# Shaping a nanobody against a bacterial regulator

The starting design is a 125-residue nanobody that has no reliable modelled position on its target, a putative transcriptional regulator from bacteria. Every structure and every effect on binding here is computed, not measured.

The target: MSLLKNKYRDSNNFNQMIVDCLGCKWTVLLLENIALGTNRPGKLAKVADGLTTKVLNQCLKRMIDYEILEKRSFSEIPPRVEYYLTPFGLELYQLLLELKNVHKKYFVASVET

The starting nanobody: QVQLVESGGGVVQTGDSLMLSCTVSGHISSISTVGWFRQTPRKQREFVAAIFWSNNAAIYGNSVKGRFTVSRDNAKNMVYLRMNSLKPEDTAVYFCAVDLYGRTFLAKAEEYDYWGQGTQVTVSS

Folding the sequences together gives this model.
Amino acid sequence: MSLLKNKYRDSNNFNQMIVDCLGCKWTVLLLENIALGTNRPGKLAKVADGLTTKVLNQCLKRMIDYEILEKRSFSEIPPRVEYYLTPFGLELYQLLLELKNVHKKYFVASVET
Amino acid sequence: QVQLVESGGGVVQTGDSLMLSCTVSGHISSISTVGWFRQTPRKQREFVAAIFWSNNAAIYGNSVKGRFTVSRDNAKNMVYLRMNSLKPEDTAVYFCAVDLYGRTFLAKAEEYDYWGQGTQVTVSS
Repeated sequence: MSLLKNKYRDSNNFNQMIVDCLGCKWTVLLLENIALGTNRPGKLAKVADGLTTKVLNQCLKRMIDYEILEKRSFSEIPPRVEYYLTPFGLELYQLLLELKNVHKKYFVASVET
Repeated sequence: QVQLVESGGGVVQTGDSLMLSCTVSGHISSISTVGWFRQTPRKQREFVAAIFWSNNAAIYGNSVKGRFTVSRDNAKNMVYLRMNSLKPEDTAVYFCAVDLYGRTFLAKAEEYDYWGQGTQVTVSS
């Protein structure tokens, strides 16, 4: 654990962020849902077939560790937890959408009309 | 201060395509996002799509994903909403709106600072 934590603090941390966060098949879907206002864990667990609570929590934790998301806890009964894109997370999401468009340009037919 | 004018609305048939335009003028240097919303009587404004001003990347509401495309002409400061495979459920007044500051909830109408007056789209059965 300590060795992996120290590796994330390295100046070359970008490549590890790409592997850890963008290697999760749910990352773009989760960021999209959070940006659109679906930001509670119970609702996020339902956004796709095959997304388990365990995998969801792992993806969210990694995105928090890289400061892509922040978690807010509210004192309610029952307790309420919400996830928010940070300013860095919002800029990263914009870039991920551009990457998705580049992929679409070469591997999915565009509708121009 | 930003001014928005929508155009291109009209009456079409189910399955048709239509393209809406939003002309953006005024103090445009602070724009973060341009969004498209739509409203039917007795309902709150529904998020349709948005385009990031910085790189023209787009995000879509679930009801229109795969059918609608948002794009921008950088030279003319115009944003377009191309609507394909239209359904009667798409009948609404369509608005464009500007978010100046890059807020985290892009689908929330309350987060947008300036609004156009809207253009009517009617899709007949």

Residues are numbered sequentially along each chain, without an antibody numbering scheme. Each step mutates the parent, meaning the best design so far, and is compared with it.

## The CDR3 loop

What does T104→S + L106→I do in CDR3? Predicted affinity rises, and this pair becomes the parent. The nanobody now has a defined pose. S104 rests against the target's Y84 and hydrogen-bonds to the backbone of its L85, while I106 forms a backbone-to-backbone hydrogen bond with target A35 and leans on L90. A smaller hydroxyl side chain and a reshaped hydrophobic one may let the loop lie closer, though neither can be credited alone.

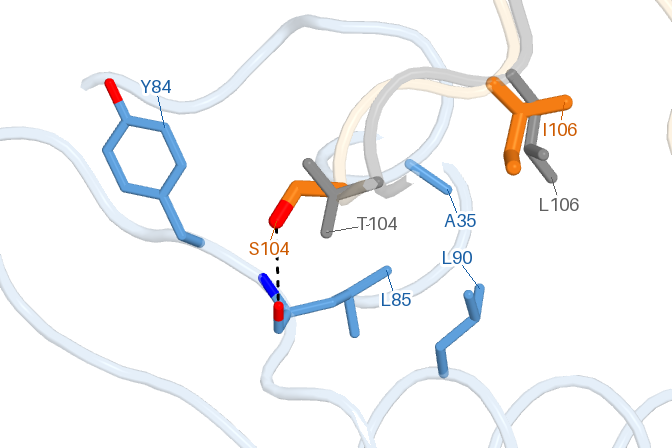
T104→S + L106→I beside target A35, Y84, L85 and L90, with old side chains gray, new ones orange and target residues blue. Each close-up shows one of several predicted models, with close polar atoms joined by dashes; the discussion ignores those that don't recur across predictions.

How about S104→T + A107→T? This is expected to hurt badly, and the pose becomes uncertain. In the parent, S104 meets target Y84 and L85, and A107 sits against target L36. Threonine branches right next to the backbone, so it could crowd either site.

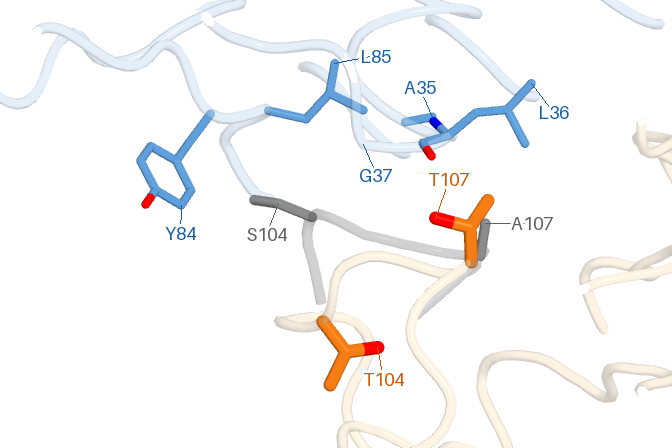
S104→T + A107→T laid onto the parent's pose, near target L36, Y84 and L85.

## CDR2 and its CDR3 neighbors

Does A58→G in CDR2 matter? It is predicted to be harmless, with no real gain, so the parent stays. Alanine and glycine both just graze target L97, suggesting that the methyl group contributes little.

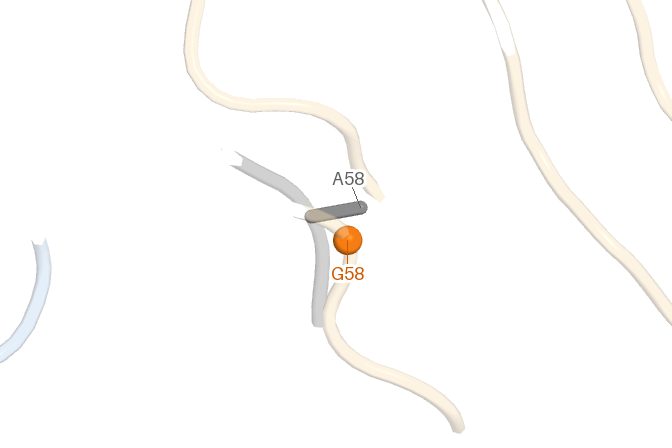
A58→G, with no target residue close enough to draw.

What happens with F52→Y, also in CDR2? Predicted affinity falls steeply. F52 nestles among the target's L90, Y93, Q94 and L97, whereas the tyrosine variant has no dependable pose. The added hydroxyl probably finds neither room nor a partner in this largely hydrophobic patch.

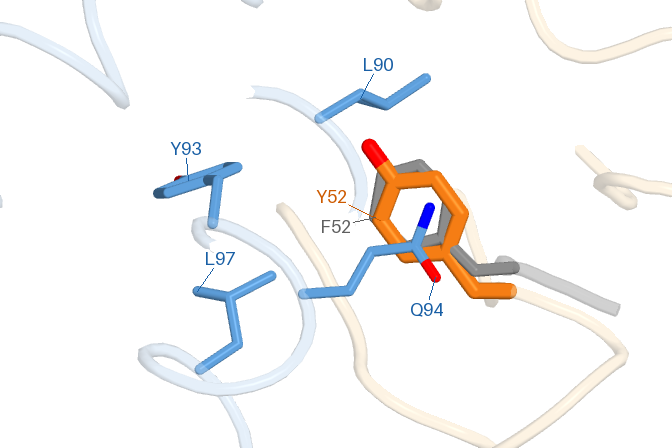
F52→Y among target L90, Y93, Q94 and L97.

And S54→G + N55→S + G102→Y + R103→T, across both loops? The set is predicted to be very harmful, leaving the placement unresolved. S54 hydrogen-bonds to target Q94 in the parent, N55 brushes target Q94, L95 and E98, and G102 and R103 skim target L90. Glycine cannot keep the serine's side-chain bond, but that is only one possible cause.

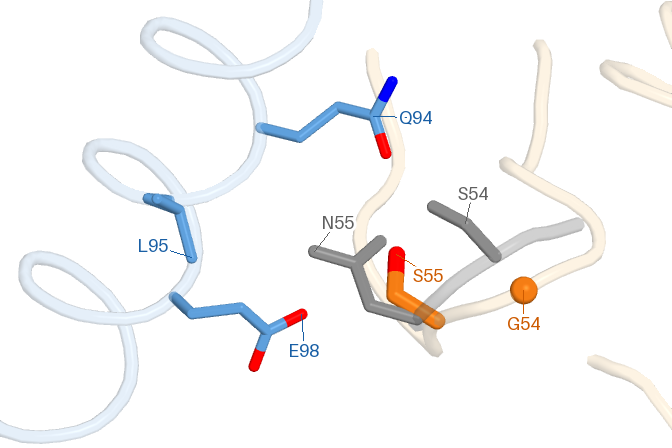
The S54→G and N55→S mutations near target Q94, L95 and E98.

What comes of I59→R in CDR2? It is expected to hurt a great deal. I59 lies against target L36 and Y93, and with arginine the nanobody no longer settles. A long, charged side chain seems a poor substitute for compact hydrophobic contact.

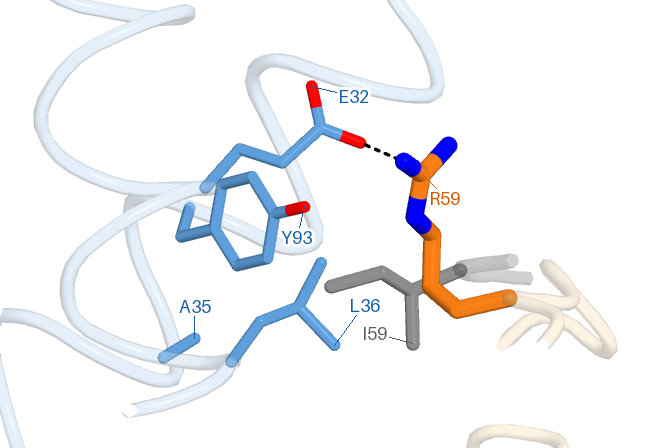
I59→R near target E32, L36 and Y93.

How does F52→I + S54→T + I59→N + G102→P fare? Predicted affinity drops sharply, and no clear pose remains. The set removes the ring beside target L90 and L97, alters the hydrogen-bond partner of target Q94, and puts a polar group where I59 meets target L36 and Y93. Proline also constrains CDR3, so the blame cannot be assigned.

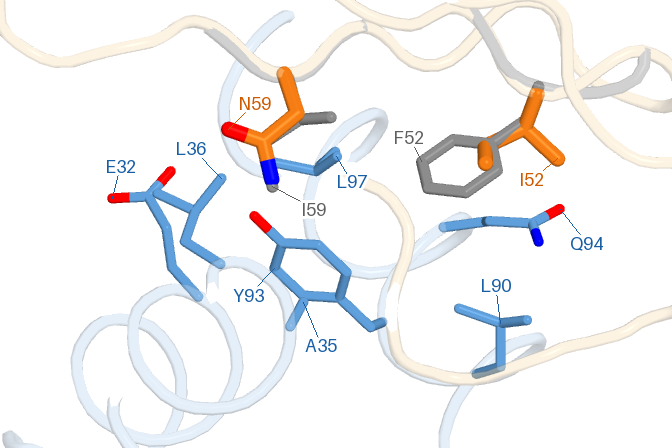
F52→I and I59→N laid onto the parent's pose, near target L36, L90, Y93 and L97.

What about A57→G + I59→V + S104→L + A107→I? This is predicted to be strongly harmful, with the pose again in doubt. The CDR2 mutations trim side chains touching target L97, L36 and Y93. The CDR3 mutations add bulk beside target Y84 and L36 and remove the hydroxyl that bonds to target L85. Gaps and crowding may both contribute.

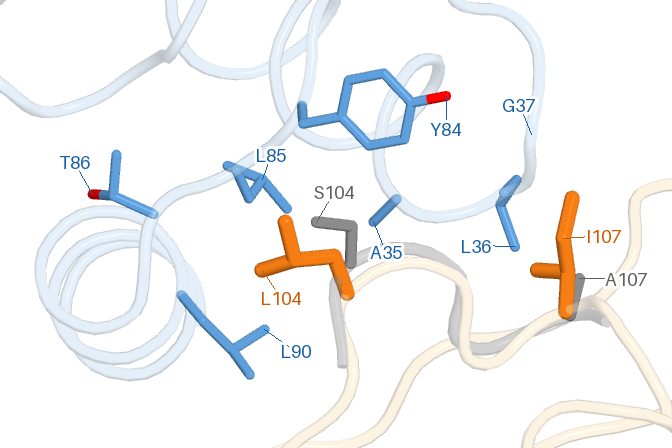
S104→L and A107→I laid onto the parent's pose, near target L36, Y84 and L85.

## CDR3 along the target's helices and strand

What is the effect of G102→D? Predicted affinity plunges. G102 makes only glancing contact with target L90, yet the aspartate variant has no trustworthy pose. Its charge could be repelled by target E91, or the loop may need glycine's flexibility.

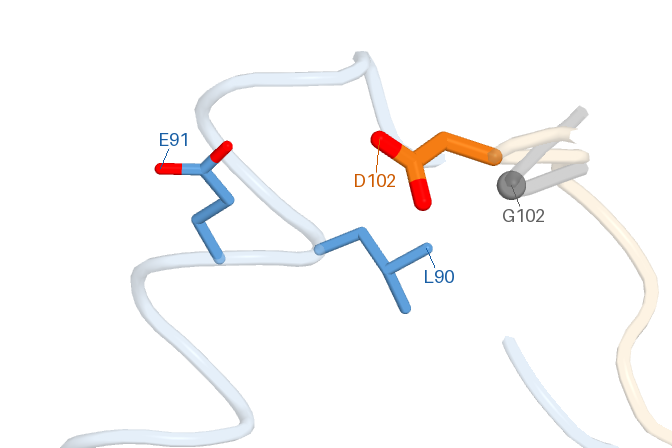
G102→D near target L90 and E91.

And G102→Y? It is expected to hurt, though less severely. Tyrosine keeps a pose and reaches target P87, L90 and E91, well beyond glycine's light touch. The extra contact does not pay, which fits the idea that the loop prefers glycine here.

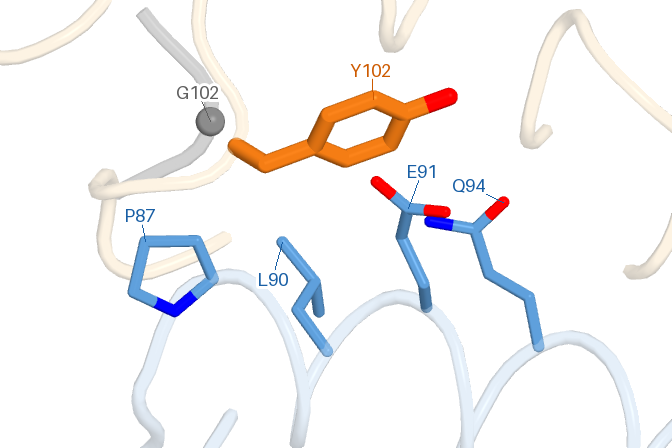
G102→Y beside target P87, L90 and E91.

Where does F52→L + A58→T + F105→S + A107→V lead? Predicted affinity falls a long way, and the placement turns unreliable. Two rings disappear: F52 from the patch around target Y93, and F105 from target G37, N39 and Y84. The other mutations enlarge alanines near target L97 and L36. Lost packing is a plausible cause, but no mutation is isolated.

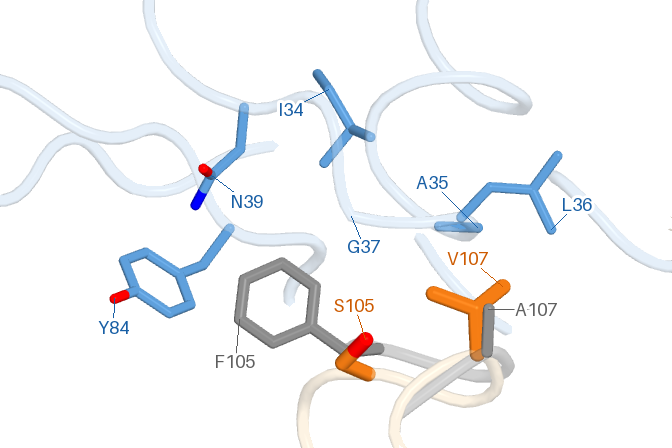
F105→S and A107→V laid onto the parent's pose, near target L36, G37, N39 and Y84.

What does F105→I do? Predicted affinity rises substantially, making this the new parent. Isoleucine keeps phenylalanine's contacts with target G37 and Y84 but gives up N39, and neighboring S104 now nestles against target L85. The smaller hydrophobic side chain may let the loop seat more snugly along the target's strand.

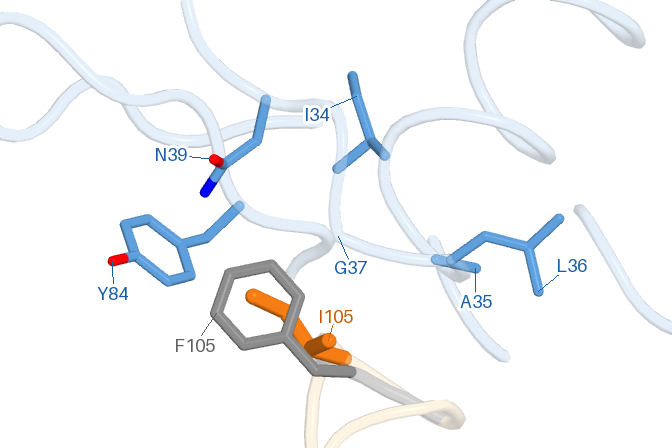
F105→I near target G37, N39 and Y84.

How does G102→Y behave in this parent? It is again predicted to be harmful. The ring lies against target L90 and E91, where glycine only skims L90. Seeing the penalty in both backgrounds supports a preference for glycine.

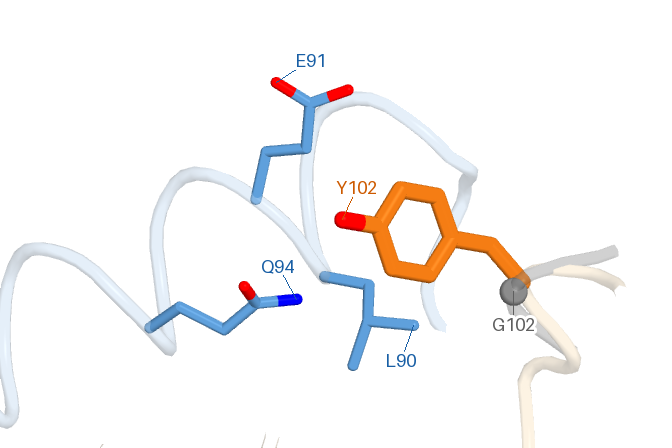
G102→Y near target L90, E91 and Q94.

What follows from R103→S + S104→A + I105→F + I106→L? The combination is expected to hurt severely, and it yields no settled pose. It shortens the residue beside target L90 and removes the hydroxyl that bonds to target L85. It also restores the starting residues at 105, by target Y84, and 106, by target A35. Phenylalanine has already compared poorly at 105, but need not explain the whole loss.

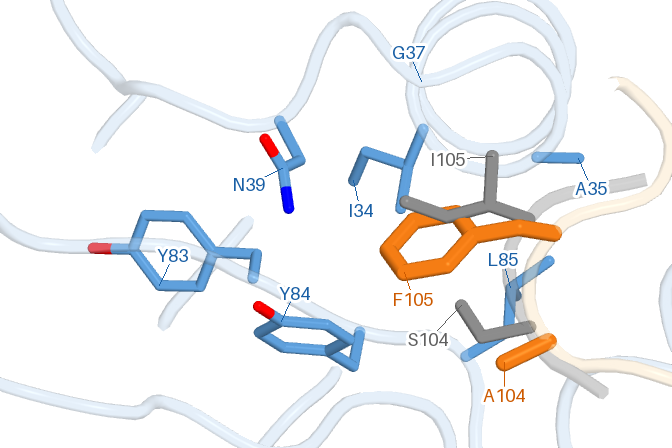
S104→A and I105→F near target G37, Y84 and L85.

## Both loops and the surrounding positions

How does S54→Y + N55→K + S104→A + I106→L turn out? Predicted affinity falls markedly, although a pose survives. Y54 loses serine's bond to target Q94, and A104 loses the bond to target L85, retaining only faint contacts. F52 also pulls away from target Y93 and L97.

Meanwhile K55 bonds to target Q94 and touches E98, the nanobody's N56 gains a backbone hydrogen bond to target N101, and L106 keeps the backbone bond with target A35. These apparently cannot offset the losses.

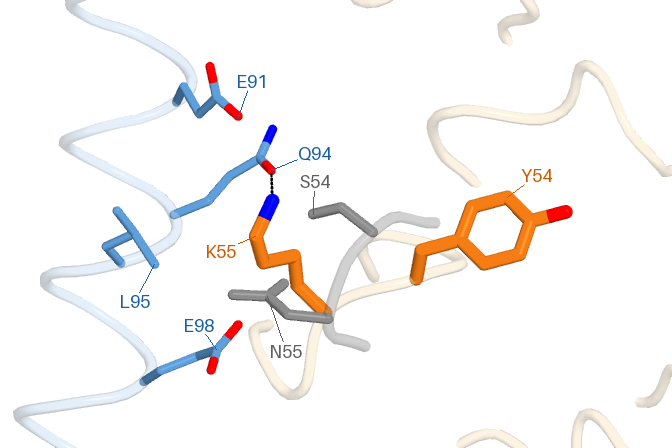
S54→Y and N55→K near target E91, Q94, L95 and E98.

What about R103→I in CDR3? It is predicted to be very harmful. Both side chains merely brush target L90, and S104 loses its packing against target L85. These small changes do not explain so large a drop.

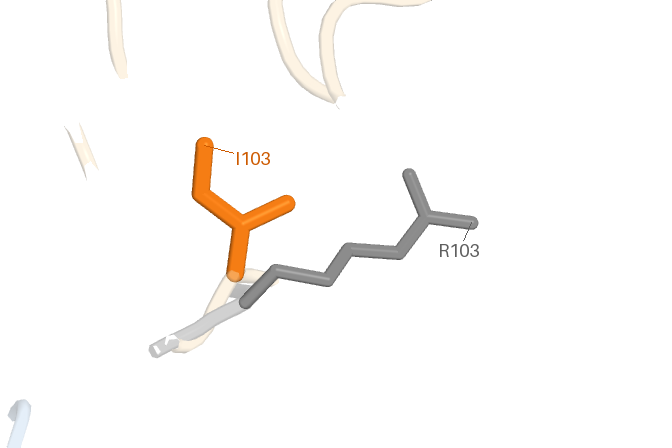
R103→I, with no target residue close enough to draw.

What does I59→W bring? Predicted affinity tumbles. I59 fits against target E32, L36 and Y93 in this parent, while tryptophan leaves the pose undetermined. Taken with the arginine result, this suggests a site with little room for larger side chains.

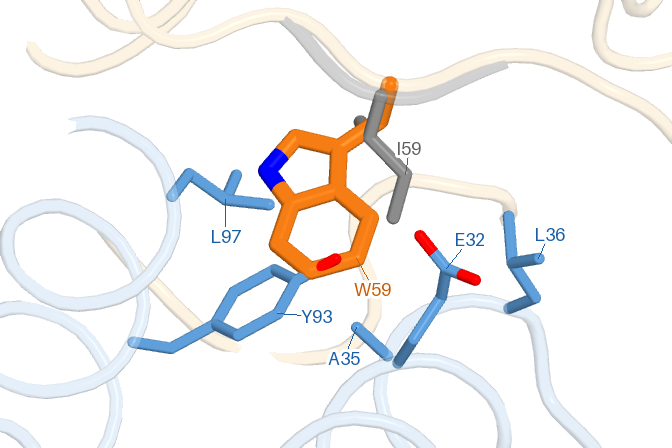
I59→W laid onto the parent's pose, near target E32, L36 and Y93.

And S32→K + T33→I + D99→A + R103→I, spanning CDR1 and CDR3? The set is expected to help, and it becomes the parent. Positions 32, 33 and 99 have no lasting target contact before or after, but I103 now rests on target L90, which arginine only grazed. N55 gains a hydrogen bond to target Q94, S104 a backbone-to-backbone bond with target L85, and I105 a contact with target I34. Packing is lost between F52 and target Y93, S104 and target L85, and I105 and target G37.

Since R103→I alone is predicted to hurt, one or more of its companions must change the picture, perhaps by adjusting the shape of the loops.

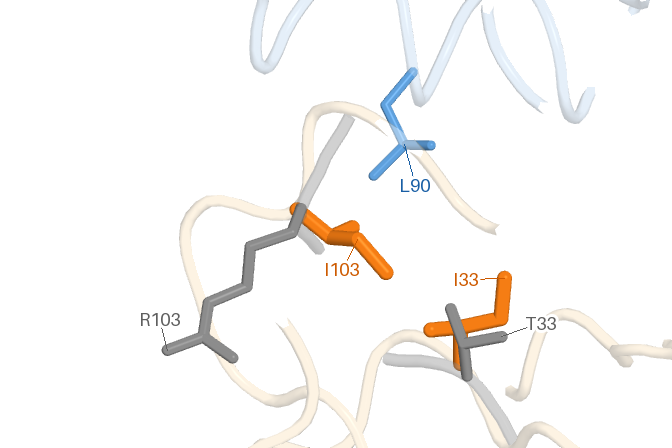
The T33→I and R103→I mutations, with target L90.

What happens with N55→M + I105→M + I106→N + A107→G? This is expected to hurt greatly, and no convincing pose emerges. Methionine cannot reproduce N55's hydrogen bonds to target Q94 and E98, and it replaces I105's branched shape against target I34, N39 and Y84. Asparagine puts a polar group where I106 meets target A35, L90 and Y93, while glycine removes the methyl beside target L36. Any of these could matter.

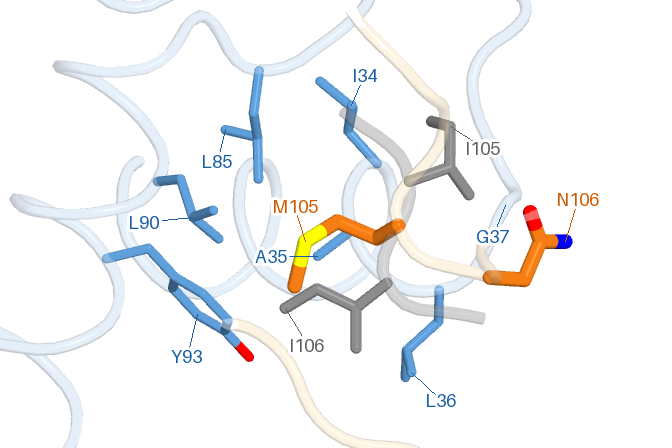
I105→M and I106→N near target I34, A35, L90 and Y93.

## What this target wants

The best design carries S32→K + T33→I + D99→A + R103→I + T104→S + F105→I + L106→I. Its modelled interface is confident, and its predicted affinity is far above that of the start.

Its sequence: QVQLVESGGGVVQTGDSLMLSCTVSGHISSIKIVGWFRQTPRKQREFVAAIFWSNNAAIYGNSVKGRFTVSRDNAKNMVYLRMNSLKPEDTAVYFCAVALYGISIIAKAEEYDYWGQGTQVTVSS

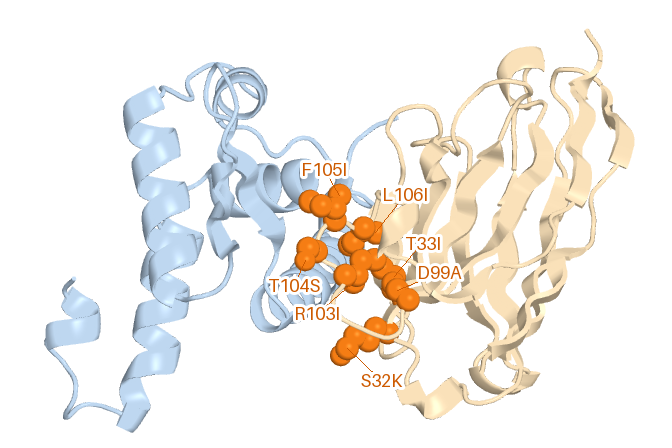
The whole final complex, with the target pale blue, the nanobody pale orange and side chains that differ from the start as orange spheres.

The predictions favor a close-fitting CDR3. Serine at 104 lies against target Y84 and bonds to the L85 backbone. Isoleucine, preferred over phenylalanine at 105, meets target I34, N39 and Y84. I106 and A107 both form backbone bonds with target A35, while their side chains cover target L90, Y93 and L36. Isoleucine at 103 is favored only alongside the mutations at 32, 33 and 99.

In CDR2, they favor phenylalanine at 52 against target L90, Q94 and L97, and isoleucine at 59 against target L36 and Y93. The modelled interface also uses A57 against target L97 and the small polar S54 and N55 for hydrogen bonds to target Q94, with N55 reaching E98 too. From the framework, F47 touches target L36 and K65 forms a salt bridge with target E32, though neither was varied.

The clearest things to avoid, by these predictions, are tyrosine at 52, arginine or tryptophan at 59, and aspartate or tyrosine in place of G102. Added bulk at 104 and 107 also looks risky, though it was only tried in combinations.